A binder for (R)-2-hydroxyglutarate dehydrogenase (hgdH) from Acidaminococcus fermentans faces a site where nonpolar and charged side chains lie close together, largely on loops. Covering nonpolar surface is generally favorable, but stripping water from a charge is costly unless a partner replaces it.

Target sequence: MKVLCYGVRDVELPIFEACNKEFGYDIKCVPDYLNTKETAEMAAGFDAVILRGNCFANKQNLDIYKKLGVKYILTRTAGTDHIDKEYAKELGFPMAFVPRYSPNAIAELAVTQAMMLLRHTAYTTSRTAKKNFKVDAFMFSKEVRNCTVGVVGLGRIGRVAAQIFHGMGATVIGEDVFEIKGIEDYCTQVSLDEVLEKSDIITIHAPYIKENGAVVTRDFLKKMKDGAILVNCARGQLVDTEAVIEAVESGKLGGYGCDVLDGEASVFGKDLEGQKLENPLFEKLVDLYPRVLITPHLGSYTDEAVKNMVEVSYQNLKDLAETGDCPNKIK

Starting nanobody (VHH) sequence: QLQLVESGGGLVQPGGSLRLSCAASGFTFSSYAMAWVRQPHGKGLEYIATISYSGSTTYYSDSVKGRFTISRDNAKNTLYLQMNSLKPEDTAMYYCARTIYFETGRTYDYKGQGTQVTVSS

Structure prediction before any mutation:
């Protein structure tokens, strides 16, 4: 079976090859995304494709795939909005996705950003990179074992974040709209108001639900402890960016860390050094470094996350090819 | 057997108020987030409000925010929707729904039979 894999980086190639030892596919990995007629036509002679989130399986590209004889559409992503699912079903494409690949990767990045903000390591290392070794009062820190950490959203990722902070000695509380069983050893489930009132560090791991809007609003921030740290490695739309900027500027937030931004496509993946950003809110966020830390959507850019995405995608293809079904079929 | 039974609908003039109730049975009500959704005649389901398992967190659609209040009484296994300042556009069949968590969002695995709310002069 011949498989075309889009959006593959050089550092990922060994993982694609190692995972393929158990499957024996004829794989071709390209750095290109499925986003034009020309990149869709790269699938000529292939039985299956593995997409990423920047691949667009729209009507035009699906028509091309149908004409080329592509049989299976896989995506190594948890999100599937880049696929026109109704039209793909109409054309008879079986599709599958990767619902779970590494909650640890995302949780670890959130913990890392929180700890950098708590211990002032971005501030301090930015100064020592310029040969300034003077210690000042702004470097004085609270130890995480003396902190309460609030986790908003206790799904798989939030529970891993809770476990890590617990292992570091923090008091961990969390909120979810569902009662979460089996977390009592490392997290106390409480109300959102209690998370806001008690937490020195809040990390966001909730899904974005359009009907609910942002979770982190001016009211949310007002209820937080003065000088608390906020981290969002979930979805950019969960946070009112203007409200967070105001809170950092006023000192209400002691620090803000994120791996996502609402409208991030305008900046993430681009080299904009020396340029003014078009979005003035993003310009302000960058100017707030080191009290604001921005990573450019790196949460799943790890060895284990990539390995799991690839293995699950290869297994999904095998299941679809052998039985016509798989546990991760897009319905 | 899981059941959700809505009540309290009726005819009301614009600007009026109604309180909807939903009696839940056949599951551990206090472990589930609950929602109200509505279906105007000839249209699809419209999200109205969600309440967390304990009642501590609520969410509202923009169309009802400030006018409707979702609440619950876990001792009575009952969900409520207080509807104030009703408009003709609020005319719909109103459903109580049990929510379940999906990684990409939420959905409703059960909804009741509904109660009709009609807002007209």
């Amino acid at each position: 079976m011949k498989v075309l894999c889009y959006g593959v980086r050089d550092v990922e190639l060994p993982i694609f090859e190692a995972c393929n030892k158990e499957f024996g596919y004829d794989i071709k990995c390209v750095p290109d995304y499925l986003n034009t007629k020309e990149t869709a036509e790269m699938a000529a002679g292939f039985d299956a494709v593995i997409l990423r989130g920047n691949c667009f399986a729209n009507k035009q590209n699906l028509d091309i795939y149908k004409k080329l004889g592509v049989k299976y559409i896989l995506t190594r992503t948890a999100g599937t909005d880049h696929i026109d699912k109704e039209y793909a079903k109409e054309l008879g494409f079986p599709m599958a996705f990767v619902p779970r690949y590494s909650p640890n990767a995302i949780a670890e990045l959130a913990v890392t950003q929180a700890m950098m903000l708590l211990r002032h390591t971005a501030y301090t290392t930015s100064r020592t990179a310029k040969k300034n070794f003077k210690v000042d009062a702004f470097m004085f820190s609270k130890e995480v074992r003396n902190c309460t950490v609030g986790v908003v959203g206790l799904g798989r990722i939030g529970r891993v974040a809770a476990q890590i902070f617990h292992g570091m000695g923090a008091t961990v509380i969390g909120e979810d709209v569902f009662e979460i069983k089996g977390i009592e050893d490392y997290c106390t489930q409480v109300s959102l108001d209690e998370v806001l009132e008690k937490s020195d560090i809040i990390t966001i791991h909730a899904p974005y639900i359009k009907e609910n809007g942002a979770v982190v609003t001016r009211d949310f921030l007002k209820k937080m402890k003065d000088g608390a740290i906020l981290v969002n490695c979930a979805r950019g739309q969960l946070v009112d960016t203007e409200a967070v900027i105001e809170a950092v500027e006023s000192g209400k937030l002691g620090g803000y860390g994120c791996d996502v931004l609402d409208g991030e496509a305008s900046v993430f993946g681009k080299d904009l050094e020396g340029q003014k950003l078009e979005n003035p809110l993003f310009e302000k966020l960058v100017d707030l470094y080191p009290r604001v830390l921005i990573t450019p959507h790196l949460g799943s850019y790890t060895d284990e996350a990539v390995k799991n995405m690839v293995e699950v995608s290869y297994q999904n293809l095998k299941d679809l090819a052998e039985t016509g079904d798989c546990p991760n079929k897009i319905k | 057997q899981l059941q959700l039974v809505e009540s309290g609908g009726g005819l009301v003039q614009p600007g009026g108020s109604l309180r909807l109730s939903c009696a839940a049975s056949g599951f551990t009500f206090s472990s589930y987030a609950m929602a109200w959704v509505r279906q105007p005649h000839g249209k699809g389901l419209e999200y109205i409000a969600t309440i967390s398992y304990s009642g501590s967190t609520t969410y509202y659609s923009d169309s009802v925010k400030g006018r409707f209040t979702i609440s619950r009484d876990n001792a009575k296994n009952t969900l409520y929707l207080q509807m104030n300042s009703l408009k003709p556009e609020d005319t719909a069949m109103y459903y109580c729904a049990r929510t379940i968590y999906f990684e990409t969002g939420r959905t409703y695995d059960y909804k009741g039979q509904g109660t009709q709310v009609t807002v007209s002069s």

All structures and outcomes here are computed from a structural model, and are plausible but experimentally unverified. Numbering runs sequentially along each chain rather than by an antibody scheme. Target residues are labeled as such, and all others belong to the binder. Each step modifies the working design, the best so far.

## Step 1: F102V/E103D/T104S

F102V/E103D/T104S shrinks three adjacent side chains in CDR3, the third binding loop. Their original contacts are unknown, because the starting design cannot be placed reliably on the target. Per the model, recognition probably remains just as poor. The variant also lacks a dependable pose, but it becomes the working design.

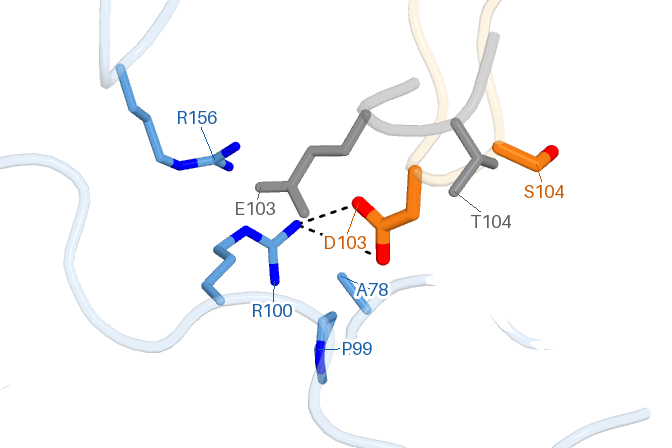
E103D and T104S with target A78, P99, R100 and R156, showing old side chains in gray, new ones in orange and target residues in blue. Here and below, any dashes link polar atoms that lie close in one sampled model; a bond that most other predictions lack is treated as absent in the text.

## Step 2: A33G/T99L/R106K

A33G/T99L/R106K removes a methyl group in CDR1 and changes two CDR3 residues, none with an assignable contact. This binder is expected to bind as poorly as the working design. Its placement remains uncertain, and the substitutions are dropped.

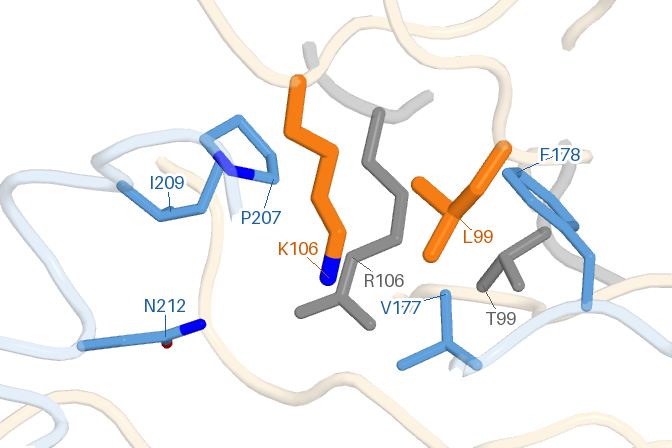
R106K and T99L with target V177, F178, P207, I209 and N212.

## Step 3: T99Q/R106W

T99Q/R106W puts an amide and an indole at two CDR3 positions with no defined partners. So edited, the binder is predicted to bind more strongly. A credible pose emerges, with Q99 against target F178 and W106 covering target V177, F178, P207 and I209. Burial of this nonpolar patch is a plausible cause, although neither substitution is tested alone. Both are carried forward.

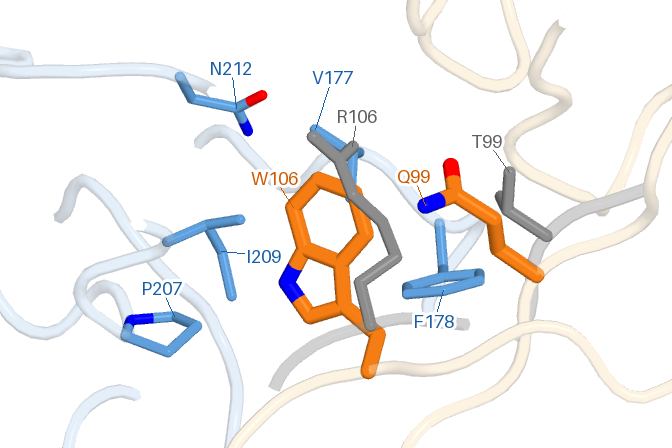
R106W and T99Q with target V177, F178, P207, I209 and N212.

## Step 4: Y53M/Q99F

Y53M/Q99F alters two contacting residues. Y53, in CDR2, lies against target V177, F178, E179 and Q189 and shares a main-chain hydrogen bond with target V177, while Q99 meets target F178. All told, the variant is predicted to bind more weakly, and it is discarded. No reliable pose remains. The tyrosine ring may support the backbone pairing, or phenylalanine may fit poorly at position 99.

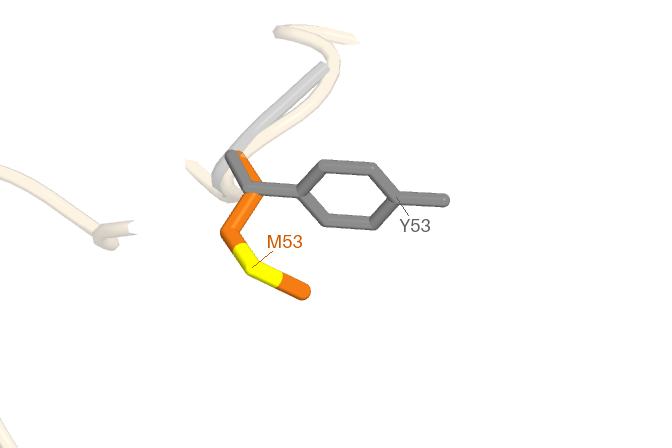
Y53M, with the old binder superposed on the new pose.

## Step 5: T50L/Q99T/W106K

T50L/Q99T/W106K enlarges a residue that grazes target N212 and replaces both Q99, on target F178, and W106, on the wider nonpolar patch. Per the model, this probably impairs recognition. The binder can no longer be placed with confidence, perhaps through loss of the indole or crowding by leucine. The working design is unchanged.

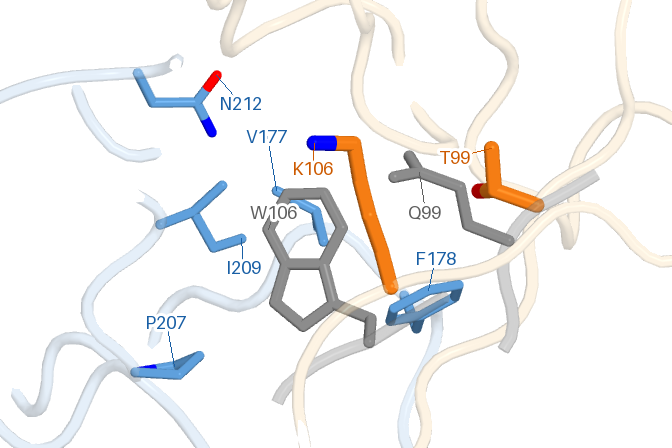
W106K and Q99T with target V177, F178, P207, I209 and N212.

## Step 6: A33V/Q99T/W106K

A33V/Q99T/W106K combines the same CDR3 pair with enlargement of A33, which rests on target V177 and F178. This binder is expected to bind far less avidly than the working design, and it is set aside. Its pose is undefined. A branched side chain may not fit where the alanine methyl sits, but the accompanying substitutions could also contribute.

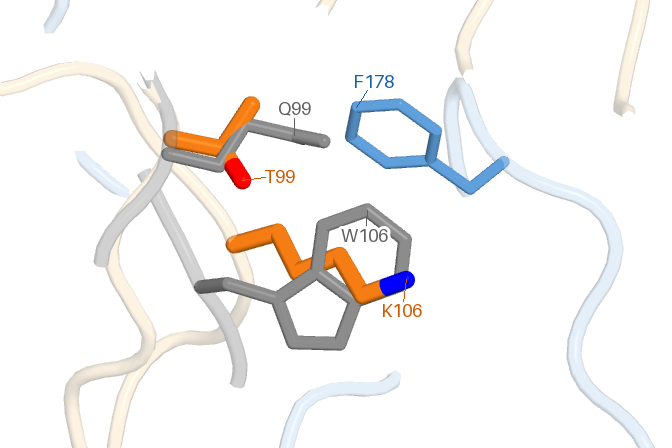
W106K and Q99T with target F178, the old binder superposed on the new pose.

## Step 7: Q99T/V102E/W106K

Q99T/V102E/W106K again replaces the two CDR3 residues on the nonpolar patch, and adds a charge at V102, which has no consistent partner. With these substitutions, the binder is predicted to bind slightly more strongly, and all three are kept.

T99 only brushes target F178, and neither E102 nor K106 holds a contact. Elsewhere, Y32 gains contact with target F178, while Y101 loses a hydrogen bond to target D176 and settles against target V177 and I209. This repacking may compensate for the missing indole. Since Q99T/W106K also appears in steps 5 and 6, the differing outcomes point to the third substitution in each set. Any benefit of E102 is presumably indirect.

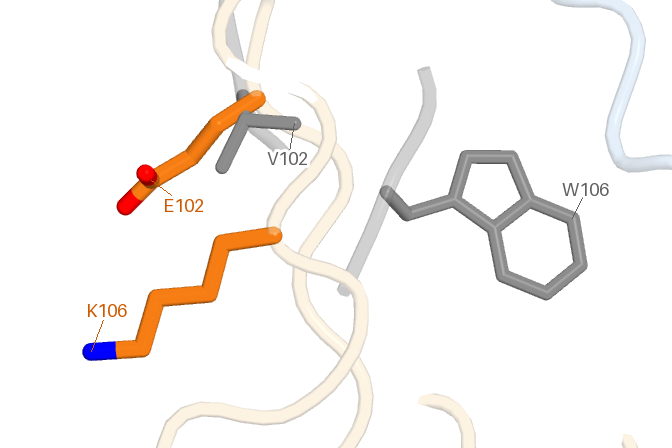
W106K and V102E, with the old binder superposed on the new pose.

## Step 8: Y32W/E102V

Y32W/E102V enlarges the CDR1 ring that meets target F178 and restores valine at the noncontacting position 102. Overall, the variant is predicted to bind much more weakly, and it is not retained. The model finds no convincing pose. Tryptophan may be too bulky here, or losing the glutamate may change the shape of CDR3.

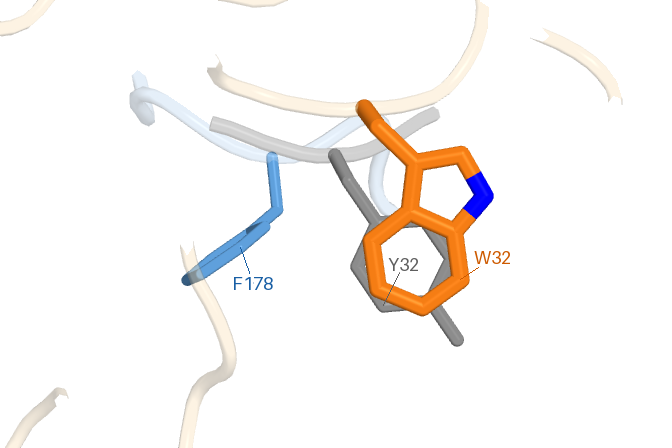
Y32W with target F178.

## Step 9: S56R/T57Y/Y101L

S56R/T57Y/Y101L changes two loops. In CDR2, S56 grazes target S191, and T57 lightly touches target E175 and L192. In CDR3, Y101 covers target V177, F178, P207 and I209. Per the model, the set probably impairs recognition severely, and it is dropped. Placement becomes unreliable. Loss of the broad ring at position 101 is one possible cause, and added bulk in CDR2 is another.

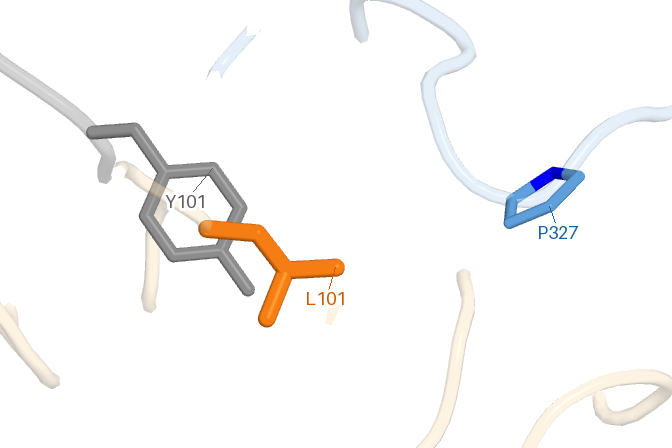
Y101L with target P327, the old binder superposed on the new pose.

## Step 10: Y53H/S56T

Y53H/S56T replaces the tyrosine lying along target V177 to E179 and adds a methyl group beside target S191. This binder is expected to bind far less avidly than the working design, which stays in place. No dependable pose is found. Together with step 4, this suggests that position 53 favors tyrosine, although neither step changes it alone.

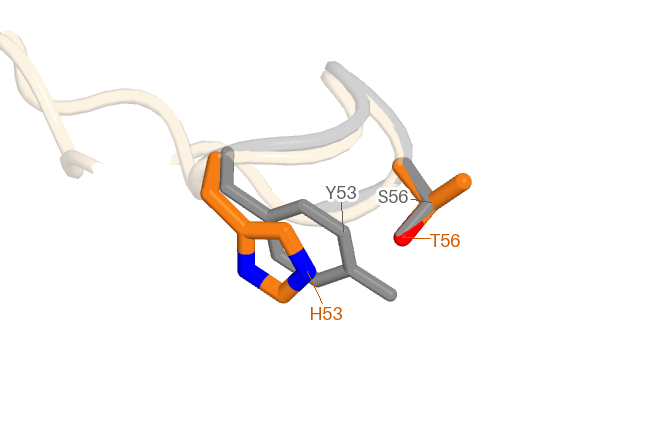
Y53H and S56T, with the old binder superposed on the new pose.

## Step 11: Y101W/E102V

Y101W/E102V enlarges the ring on the target's nonpolar patch and replaces the noncontacting glutamate next to it. Edited this way, the binder is predicted to bind much less strongly, and it is discarded. Its position on the target is unresolved. The indole may not fit, but E102V is shared with step 8 and could account for both losses.

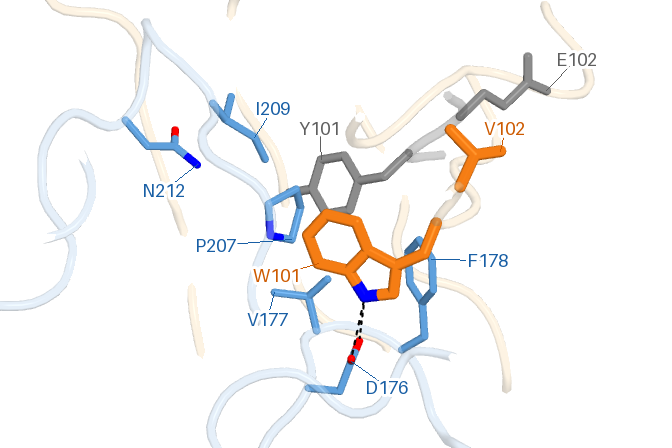
Y101W and E102V with target D176, V177, F178, P207, I209 and N212.

## Step 12: T57R/Y59F/E102T/K106I

T57R/Y59F/E102T/K106I changes T57, at the fringe of target E175 and L192, and Y59, which leans on target N212. E102 and K106 have no stable partners. All told, the variant is predicted to bind far more strongly, and it becomes the working design.

R57 forms a salt bridge with target E175 and lies against target L192. F59 meets target V177 as well as N212, and I106 reaches target F178 and I209. T102 remains unengaged, and Y47 loses a hydrogen bond to target N212. The gain plausibly combines charge pairing with fuller nonpolar coverage, but no single substitution can be credited.

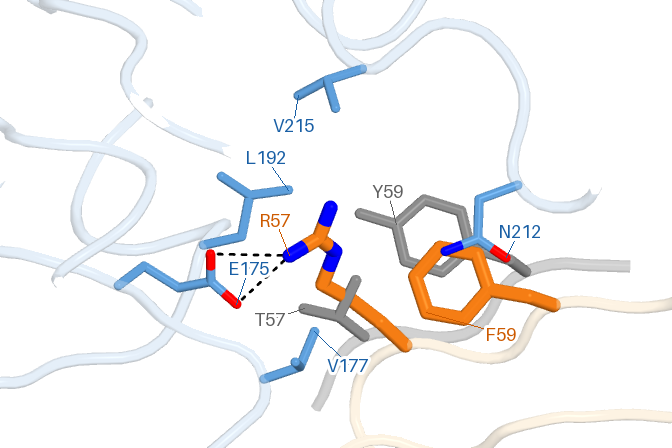
T57R and Y59F with target E175, V177, L192, N212 and V215.

## Step 13: F59W/Y101R

F59W/Y101R replaces two aromatic residues. F59 touches target V177 and N212, while Y101 now hydrogen-bonds to target D176 and rests against target F178 and P207. Per the model, the pair probably enhances recognition, and both are kept.

W59 preserves the phenylalanine's contacts and adds a hydrogen bond to the backbone of target N212. R101 forms a salt bridge with target D176 while still touching target F178, and D103 comes against target R100. Each new side chain seems to suit this mixed surface by offering both packing and a polar partner.

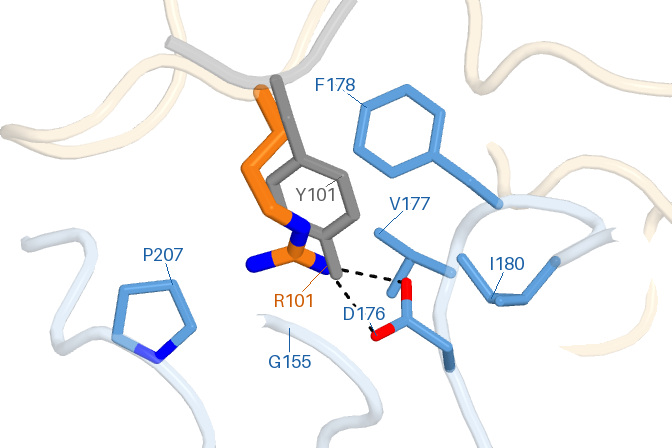
Y101R with target G155, D176, V177, F178, I180 and P207.

## Step 14: R57Y/W59K/T99Y

R57Y/W59K/T99Y replaces the arginine paired with target E175, the indole on target V177 and N212, and the threonine on target F178. This binder is expected to bind far less avidly than the working design, and it is rejected.

Y57 touches target V177 and L192 but cannot form the salt bridge. K59 keeps the backbone hydrogen bond to target N212 but leaves target V177. Y99 meets target F178, while A33 loses that contact and Y53 loses its packing against target V177. These losses apparently outweigh new contacts made by Y47, Y53 and S56 with target N212, Q189 and S191, respectively.

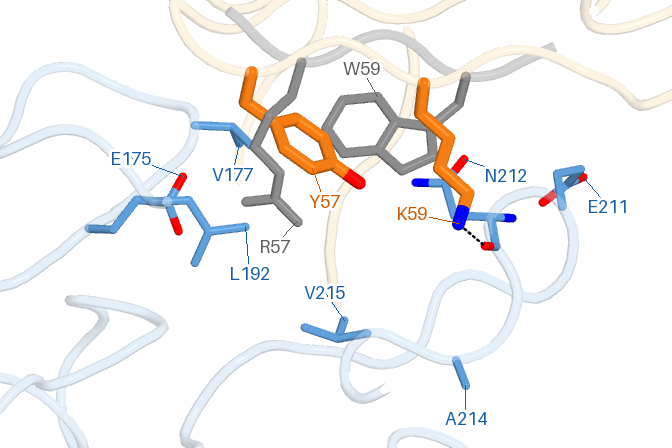
R57Y and W59K with target E175, V177, L192, E211 and N212.

## Step 15: S104E/I106F

S104E/I106F adds a charge at a residue with no steady partner and enlarges the one on target F178 and I209. So edited, the binder is predicted to bind slightly less strongly, and the pair is dropped. E104 reaches target F97, and F106 adds target V177 to the isoleucine's contacts, while A33 loses its contact with that valine. The contacts do not clearly explain the small decline.

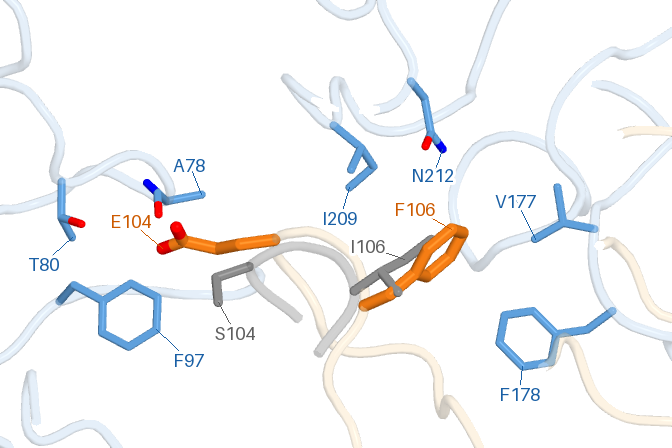
I106F and S104E with target F97, V177, F178, I209 and N212.

## What the target favors

The best design is that of step 13, with a confidently modelled interface and much stronger predicted binding than the start. It carries T57R/Y59W/Y101R/F102T/E103D/T104S/R106I.

Final sequence: QLQLVESGGGLVQPGGSLRLSCAASGFTFSSYAMAWVRQPHGKGLEYIATISYSGSRTWYSDSVKGRFTISRDNAKNTLYLQMNSLKPEDTAMYYCARTIRTDSGITYDYKGQGTQVTVSS

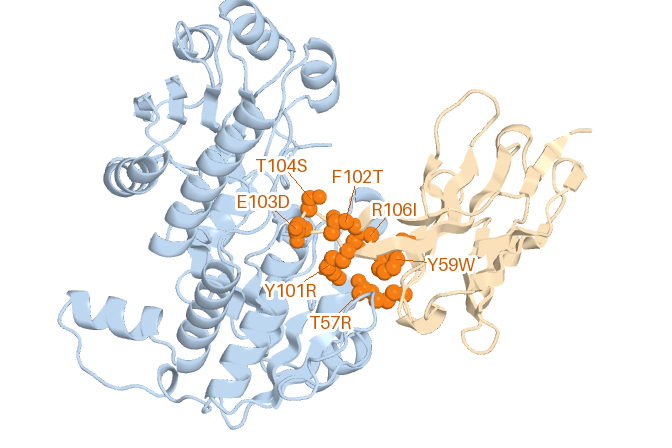
The final complex, with the target in pale blue, the binder in pale orange and side chains that differ from the start as orange spheres.

The predictions favor a binder that surrounds target V177 and F178 with a small A33, an aromatic Y53, a compact T99 and a nonpolar I106, which also reaches target I209. Main-chain hydrogen bonds from S31 and Y53 to target E179 and V177 secure the same loop. Around this core, they favor arginines at 57 and 101 for target E175 and D176, an acid at 103 for a salt bridge with target R100, and tryptophan at 59 for both packing and hydrogen bonding at target N212.

They disfavor variants that replace Y53, give up R57 and W59, enlarge A33, or put tryptophan at 32 or 101 or an aromatic ring at 99. Because each of these came with other substitutions, the individual cautions remain inferences.